Engineer: The target is a zf-TFIIB domain-containing protein from Chitinibacteraceae, possibly just one domain of it, and the binder is a 71-residue minibinder.

Target sequence: MNSPTNQQPLQPLEIATGLTALVSSDGGFWLDLEVYQRWVRAAADVLAASAEGPLLATAPQLVFVAETSPRALCCPQCGALMQKYRLASHHPARVDRCVPCNGVWMDAAEWAALQQDGCTYRLLQIIGDAGQREIREAEARQRQQASYIERFGADDYARLQQTRDWLAAHPHRTELLAFLQKPAD

Starting design: SLSWIDLIIEDLERDPGASRELIEQVKAARDAGEEEAQIDAAMQAIKELMGAGMRELAFNVAYRLSRYLNQ

Modelled complex:
């Protein structure tokens, strides 16, 4: 099995405690998702017994400087073009997935970012339908915020946010909203 | 070769976010030599790490304990 990025043979290497992937000489790797899922499951029972249960899934807020290739990559196992999945709401980072072969291609920077954010065990949640939806929704909120700031300026937007938060907590918020819509005398 | 709890201690010592107090508690359980106390100390470490937001380290400790319990 050869790397889709440099055509060199892949070598088995431990990328995390108890998790072996097929690693390229440039640091990218092929991860079998069945192997990955067994790895996550091995710790899950102990985590549930010692903590308040599984962590709730939220869109990752990854902050990393990564050079990711936007190029289409072929699956190192079957040769088909892989489908790209996002890792974060405002980052270009992508993971390539081969659904038929049930594996992913990641580069070292993408994996390191997941490690830094404490999210390596959430990879399947992130690339699943719910995780991808949360990423898109977070971006839509960020675009809306940026649009308001561009249109009104940061100071006016901050004032609007403060006013909205004040009204949302107010026991008479419906009446206050109606008052604000009335013409000034 | 290192025991399962020695490997946990190495993971904890490698992470600058893990508290000295936590590491010393796990070392004390290792040195006491009683399996049940060692398992309890590892479980407590996982709980404290999760509460501190150190999810990757908590996962690694949980993985090592799980492998030991399933031998």
């Amino acid at each position: 099995m050869n790397s889709p990025t440099n055509q060199q043979p892949l070598q088995p290497l431990e990328i995390a405690t108890g998790l072996t992937a097929l690693v390229s000489s440039d640091g990218g790797f092929w991860l079998d998702l069945e192997v990955y899922q067994r790895w996550v499951r091995a710790a899950a029972d102990v985590l549930a017994a010692s903590a308040e249960g599984p962590l709730l899934a939220t869109a990752p807020q990854l902050v990393f400087v990564a050079e990711t290739s936007p190029r289409a990559l072929c699956c190192p196992q079957c040769g088909a073009l892989m489908q790209k999945y996002r890792l974060a709401s405002h980052h270009p980072a992508r993971v390539d997935r081969c659904v038929p072969c049930n594996g992913v291609w990641m580069d070292a920077a993408e994996w390191a970012a997941l490690q830094q954010d404490g999210c390596t065990y959430r990879l399947l949640q992130i690339i699943g339908d719910a995780g991808q939806r949360e990423i898109r929704e977070a971006e839509a909120r960020q675009r809306q915020q940026a649009s308001y700031i561009e249109r009104f300026g940061a100071d006016d937007y901050a004032r609007l946010q403060q006013t909205r938060d004040w009204l949302a907590a107010h026991p008479h918020r419906t009446e206050l909203l109606a008052f604000l819509q009335k013409p000034a005398d | 070769s290192l025991s399962w709890i020695d490997l946990i201690i190495e993971d904890l010592e490698r992470d600058p976010g893990a508290s000295r107090e936590l590491i010393e508690q796990v070392k004390a359980a290792r040195d006491a030599g009683e399996e049940e106390a060692q398992i309890d100390a590892a479980m407590q470490a996982i709980k404290e790490l999760m509460g501190a937001g150190m999810r990757e380290l908590a996962f690694n400790v949980a993985y090592r304990l799980s492998r030991y319990l399933n031998q």

Where do they meet?

Analyst: The binder's third and fourth helices lie against a largely nonpolar helical stretch of the target, from Trp39 to Ser50. Flanking it are a loop with Thr17 and Gly18, and a helix end and loop running from Leu114 to Tyr121. All structures here come from models, and every effect on binding is predicted from them rather than measured.

Engineer: The first variant changes the binder's tyrosine 63 to tryptophan and tyrosine 68 to histidine. How does it fare?

Analyst: Predicted binding is improved, so this becomes the working design. Trp63 keeps tyrosine's contacts with the target's Thr17, Gly18 and Trp39, though not Ala42, and its broader ring may cover that patch better. Position 68 has no steady target contact either way. The binder's Arg55 also gains a hydrogen bond to the target's Asp117 backbone and no longer lies near the like-charged Arg122. Neither edit can be credited alone.

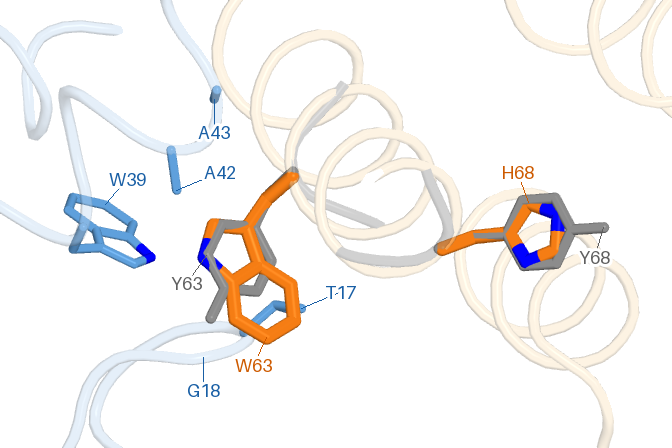
Tyrosine 63 to tryptophan and tyrosine 68 to histidine, with target Thr17, Gly18 and Trp39; close-ups show old side chains gray, new ones orange and target residues blue. Only one of the repeated predictions is pictured each time, with dashes for its possible hydrogen bonds; the text counts only contacts that most of the models share.

Engineer: What about glutamate 56 to arginine with serine 66 to tyrosine?

Analyst: Predicted binding is sharply reduced, and the binder has no reliable placement. Glu56 normally hydrogen-bonds to the target's Thr120 and the backbone of Cys119 and Thr120, while Ser66 bonds to its Ala42 backbone. Charge reversal at one position or bulk at the other could be responsible.

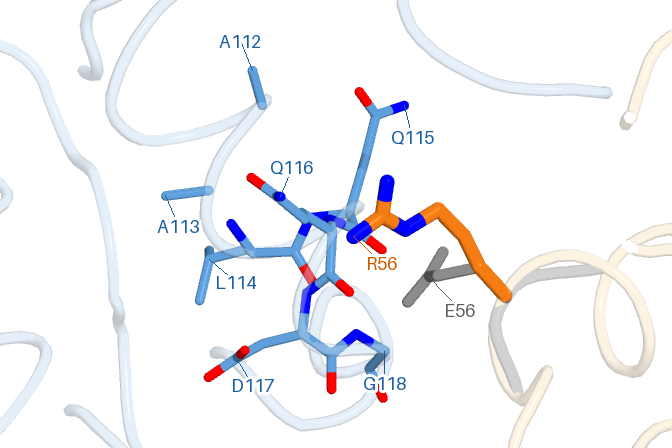
Glutamate 56 to arginine, overlaid on the earlier design's pose, near target Leu114, Gln115 and Gly118.

Engineer: And methionine 43 to isoleucine, plus tryptophan 63 to phenylalanine?

Analyst: The pair reduces predicted binding. On the third helix, Ile43 touches the target's Ser50 where methionine touched Ala49. Phe63 retains tryptophan's partners and adds Ala42, so the contacts offer no clear explanation.

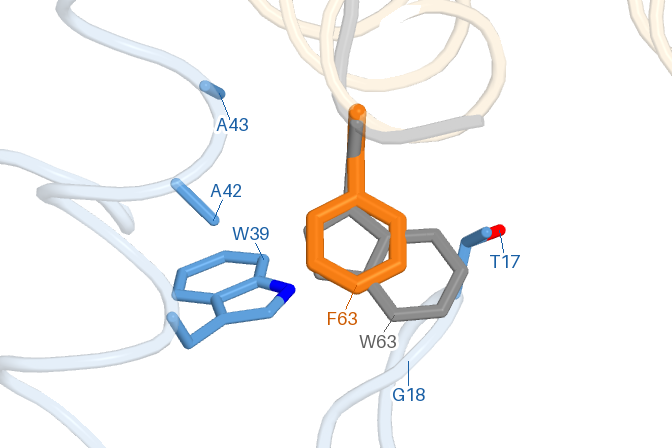
Tryptophan 63 to phenylalanine, beside target Thr17, Gly18, Trp39 and Ala42.

Engineer: Suppose we change glutamate 56 to glycine and phenylalanine 59 to leucine.

Analyst: Predicted binding is greatly reduced, leaving the binding position uncertain. In the working design, Phe59 nestles among the target's Trp39, Val40, Ala43, Leu47 and Tyr121. Leucine may fill that hydrophobic space poorly, and glycine has no side chain to make Glu56's hydrogen bonds. Either loss could matter.

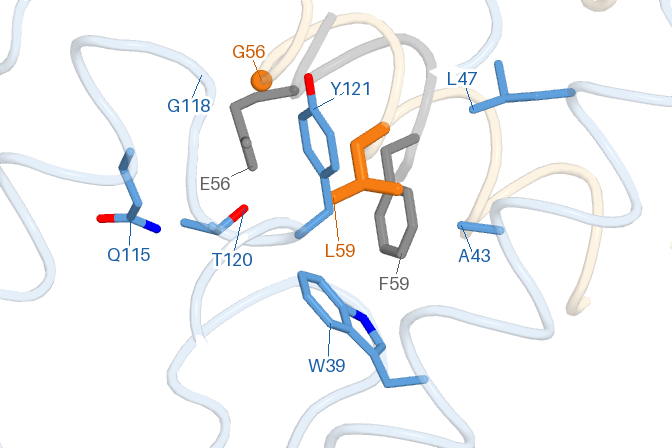
Phenylalanine 59 to leucine and glutamate 56 to glycine, with target Trp39, Leu47, Thr120 and Tyr121.

Engineer: How about methionine 50 to leucine and serine 66 to glycine?

Analyst: Together they improve predicted binding, and both enter the working design. Met50 only grazed the target's Leu47, and Leu50 has no steady partner. Gly66 gives up serine's hydrogen bond and lightly touches target Ala42 and Val46, while the binder's Arg64 loses its packing against Thr17. These contacts don't explain the gain, but the serine's bond appears dispensable.

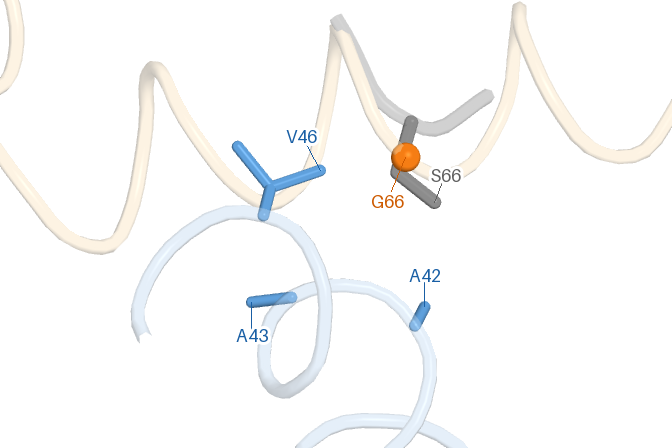
Serine 66 to glycine, facing target Ala42, Ala43 and Val46.

Engineer: Next is lysine 47 to arginine with alanine 62 to glutamate.

Analyst: Here predicted binding is heavily reduced, with no dependable model of the complex. Lys47 normally rests against the target's Ser50, and Ala62 against its Ala43, Val46 and Leu47. Pushing a carboxylate into that nonpolar patch seems the likelier problem, since it would shed water without gaining a polar partner.

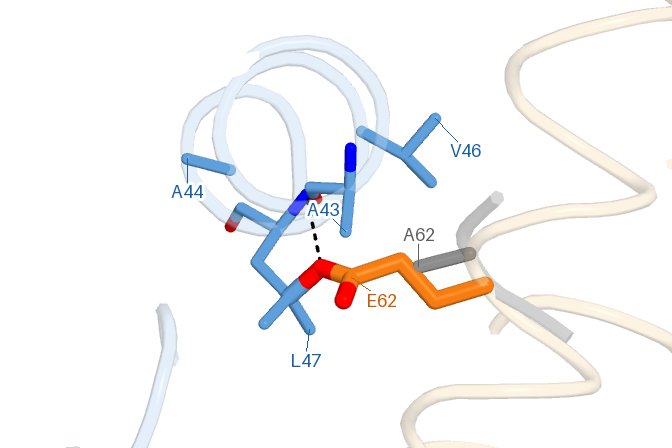
Alanine 62 to glutamate, beside target Ala43, Val46 and Leu47.

Engineer: What happens with phenylalanine 59 to glutamine and tryptophan 63 to phenylalanine?

Analyst: Predicted binding is much reduced, and the binder cannot be placed with confidence. Both original rings contact the target's Trp39. The earlier Phe63 variant suffered less, so suspicion falls on putting a polar amide in Phe59's hydrophobic surroundings.

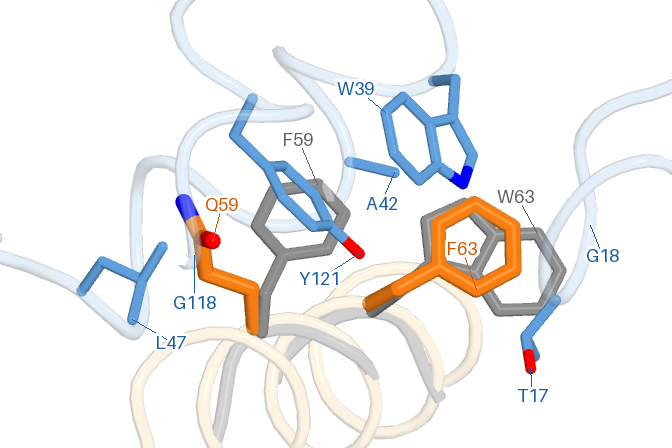
Tryptophan 63 to phenylalanine and phenylalanine 59 to glutamine, with target Thr17, Trp39, Leu47 and Tyr121.

Engineer: And glutamate 56 to valine alongside arginine 67 to tyrosine?

Analyst: That brings a large reduction in predicted binding. Val56 only brushes the target's Gln115 and Gly118, and the hydrogen bonds to Cys119 and Thr120 vanish. The binder's Arg55 also loses its bond to the Gly118 backbone. Arg67 had just a faint contact with target Ala42 and Tyr67 has no steady one, so position 56 is the more plausible cause.

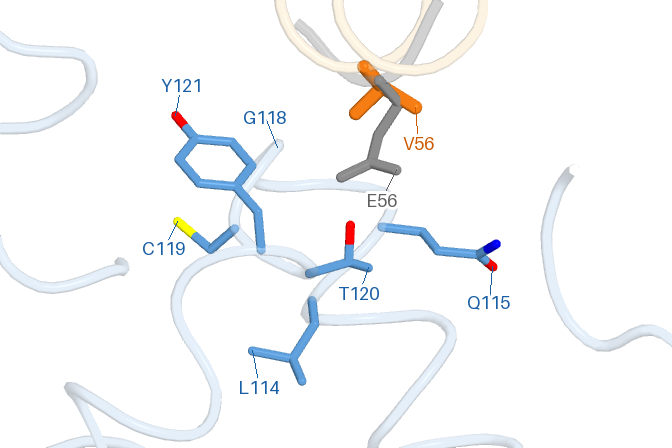
Glutamate 56 to valine, near target Gln115, Gly118, Cys119 and Thr120.

Engineer: What of lysine 47 to isoleucine with glutamate 56 to arginine?

Analyst: Again predicted binding is strongly reduced. Ile47 preserves the contact with target Ser50, but Arg56 keeps only Gln115 and makes none of glutamate's hydrogen bonds. The target loop probably needs an acceptor here, such as a carboxylate, whereas arginine's side chain is a donor.

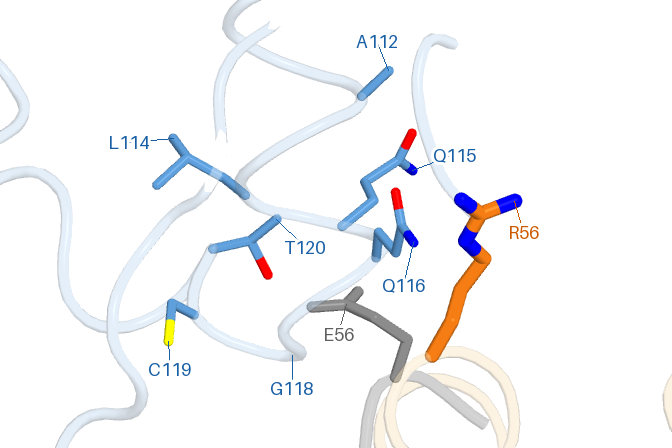
Glutamate 56 to arginine, with target Gln115, Gly118, Cys119 and Thr120.

Engineer: And lysine 47 to arginine by itself?

Analyst: Predicted binding is essentially unchanged, so the working design keeps lysine. Both long, positive side chains lie against the target's Ser50. This points to Glu62 as the trouble in the earlier pairing.

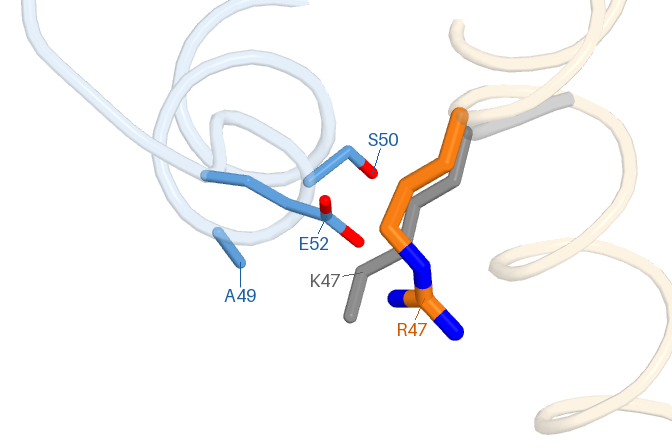
Lysine 47 to arginine, near target Ala49, Ser50 and Glu52.

Engineer: What does tryptophan 63 to isoleucine do?

Analyst: It reduces predicted binding severely, and no trustworthy pose emerges. Trp63 spans the target's Thr17, Gly18, Trp39 and Ala42 in the working design. A short, branched side chain presumably cannot cover that surface as a flat ring does, even though it is hydrophobic.

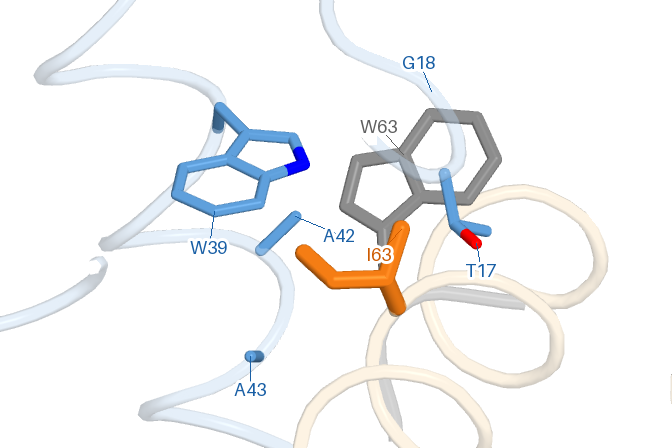
Tryptophan 63 to isoleucine, beside target Thr17, Gly18, Trp39 and Ala42.

Engineer: How does methionine 43 to serine compare?

Analyst: Predicted binding is reduced. Met43 reaches the target's Ala49 and Ser50, while serine makes no lasting contact, probably because it is too short. A new hydrogen bond from the binder's Trp63 to the target's Trp39 backbone doesn't compensate.

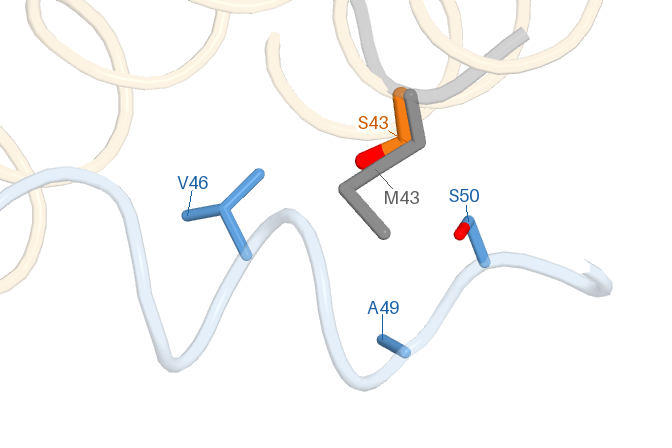
Methionine 43 to serine, facing target Val46, Ala49 and Ser50.

Engineer: Now alanine 58 to leucine, on the fourth helix.

Analyst: The reduction in predicted binding is large. Ala58 just skims the target's Leu47, whereas Leu58 meets target Leu55. Meanwhile the binder's Lys47 leaves Ser50, and its Arg55 loses the backbone bonds to Asp117 and Gly118. The added bulk seems to shift the binder, costing more than the new contact provides.

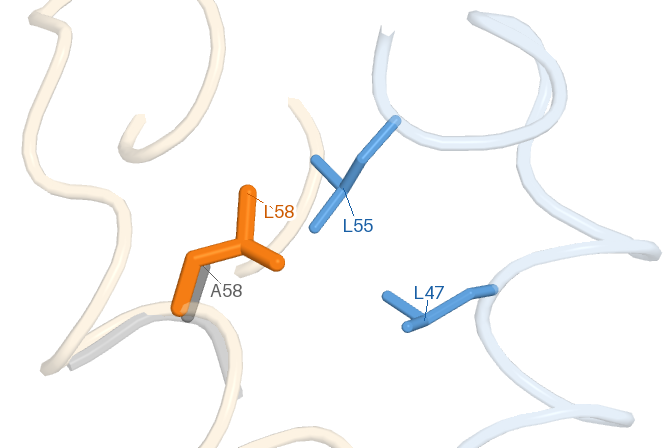
Alanine 58 to leucine, with target Leu47 and Leu55.

Engineer: And alanine 62 to valine?

Analyst: Predicted binding is far lower here too. Valine touches the same target residues, Ala43, Val46 and Leu47, but contacts elsewhere rearrange. The binder loses Met43's contact with Ala49, Lys47's with Ser50 and Arg55's bond to Gly118, while gaining others, including with target Glu52 and Leu56. Taken with the glutamate variant, this suggests little room beyond a methyl group.

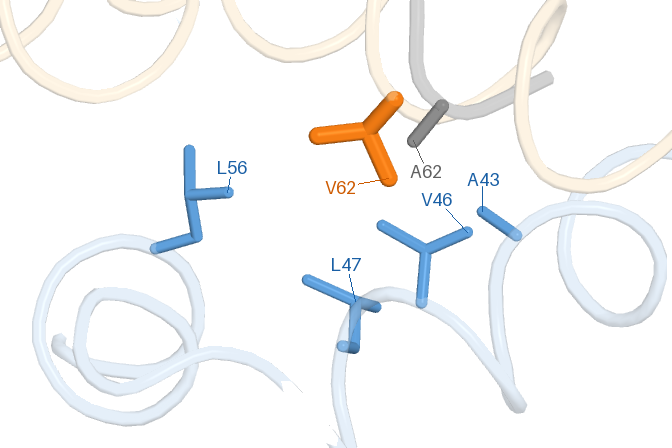
Alanine 62 to valine, among target Ala43, Val46, Leu47 and Leu56.

Engineer: What about aspartate 11 to glutamate with phenylalanine 59 to tyrosine?

Analyst: This combination reduces predicted binding. On the first helix, the longer Glu11 turns a faint contact with target Thr17 into a hydrogen bond. Tyr59 keeps the target's Leu47 and Tyr121, and its backbone bonds to the latter, but it loses Trp39, Val40 and Ala43. The hydroxyl may force the ring from its nonpolar seat, although the edits aren't tested separately.

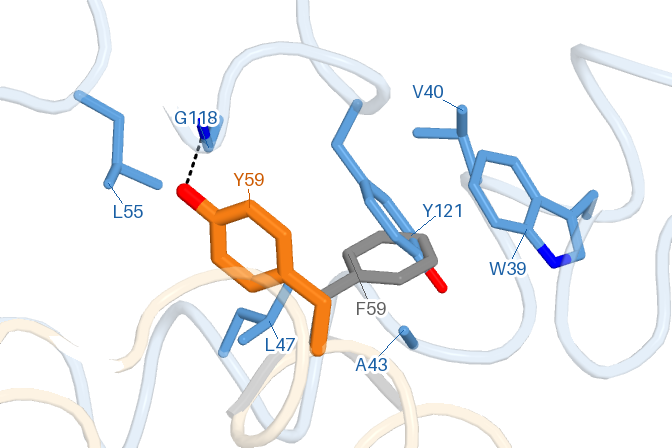
Phenylalanine 59 to tyrosine, with target Trp39, Val40, Ala43, Leu47 and Tyr121.

Engineer: Take arginine 55 to tyrosine together with alanine 62 to valine.

Analyst: Predicted binding is markedly reduced, and the binder's placement becomes unreliable. Tyrosine is unlikely to reproduce Arg55's bonds to the target's Asp117 and Gly118 backbone. However, Val62 causes a large drop alone, so this says little about position 55.

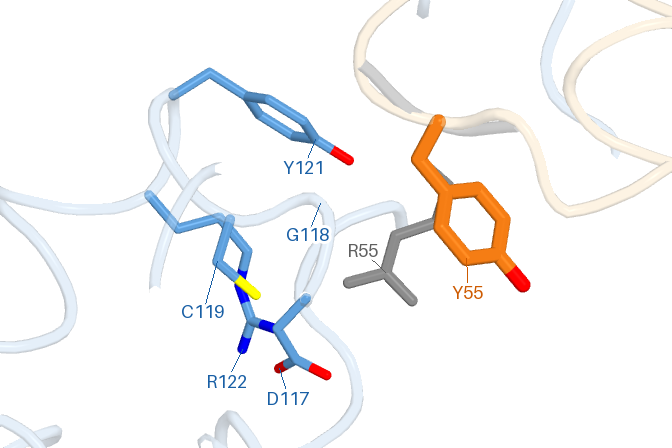
Arginine 55 to tyrosine, overlaid on the earlier design's pose, near target Asp117, Gly118 and Tyr121.

Engineer: And arginine 55 to lysine with arginine 64 to glycine?

Analyst: They reduce predicted binding steeply. Lys55 keeps the charge but only grazes the target's Asp117, Gly118 and Tyr121, without arginine's hydrogen bonds. The neighbouring Glu56 also loses its bond to target Cys119. Arginine's broad guanidinium group may bridge backbone carbonyls better than an amine. Arg64 had only a light contact with target Thr17, but glycine could destabilize the helix and share the blame.

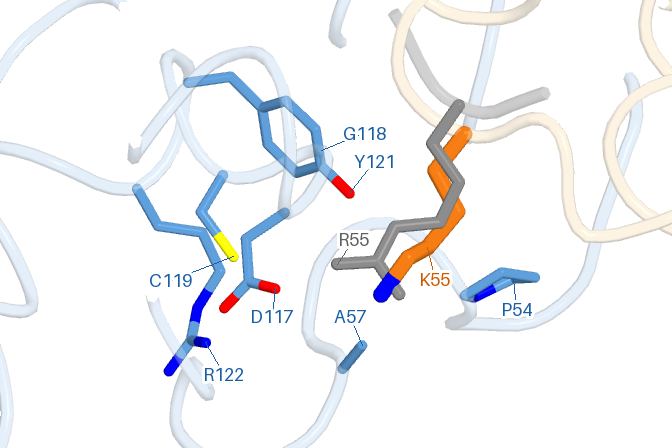
Arginine 55 to lysine, beside target Asp117, Gly118 and Tyr121.

Engineer: What does asparagine 60 to valine do?

Analyst: Predicted binding is improved, and the edit joins the working design. Both residues sit against the target's Thr17. Valine may suit threonine's methyl group better than a polar amide does, though the unchanged partner leaves that an inference.

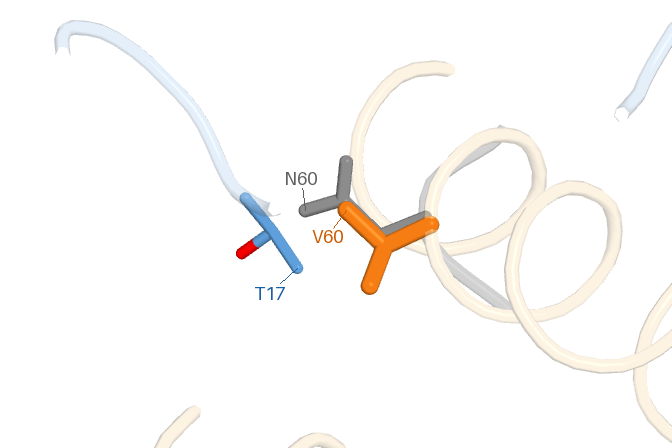
Asparagine 60 to valine, next to target Thr17.

Engineer: Which design comes out best overall?

Analyst: That last variant, which carries Leu50, Val60, Trp63, Gly66 and His68. Its predicted binding is greatly improved over the start, and its interface is modelled with confidence.

Final design: SLSWIDLIIEDLERDPGASRELIEQVKAARDAGEEEAQIDAAMQAIKELLGAGMRELAFVVAWRLGRHLNQ

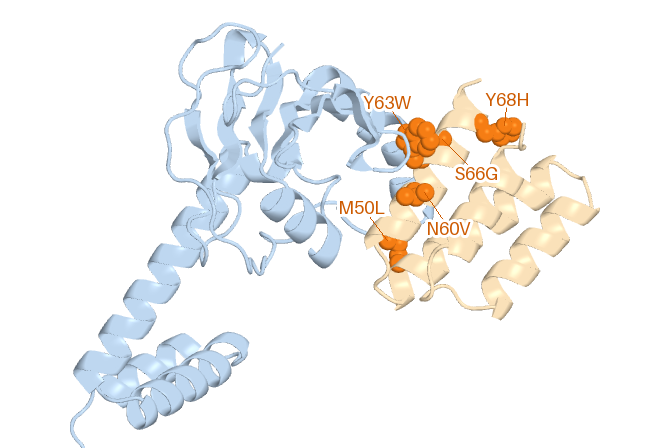
The final complex, with the target pale blue, the binder pale orange and side chains that differ from the start as orange spheres.

Engineer: So what does this target want from a binder?

Analyst: The predictions favor a fourth helix with a nonpolar face and a polar anchor. On that face, they favor phenylalanine at 59 amid the target's Trp39, Val40, Ala43, Leu47 and Tyr121, and a large aromatic ring at 63 over Thr17, Gly18 and Trp39. Valine at 60 suits Thr17, and alanines at 58 and 62 appear to let the helices sit close.

For the anchor, they favor Arg55 bonding to the target's Asp117 and Gly118 backbone, and Glu56 bonding to Cys119 and Thr120, though that evidence comes from paired edits. On the binder's third helix, Met43 supplies useful reach to target Ala49 and Ser50, and position 47 accepts lysine or arginine.

They disfavor extra bulk at 58 or 62, charge at 62, a short side chain at 43, and losing the ring at 63. Every variant replacing Arg55, Glu56 or Phe59 also has reduced predicted binding, even when the replacement is chemically similar.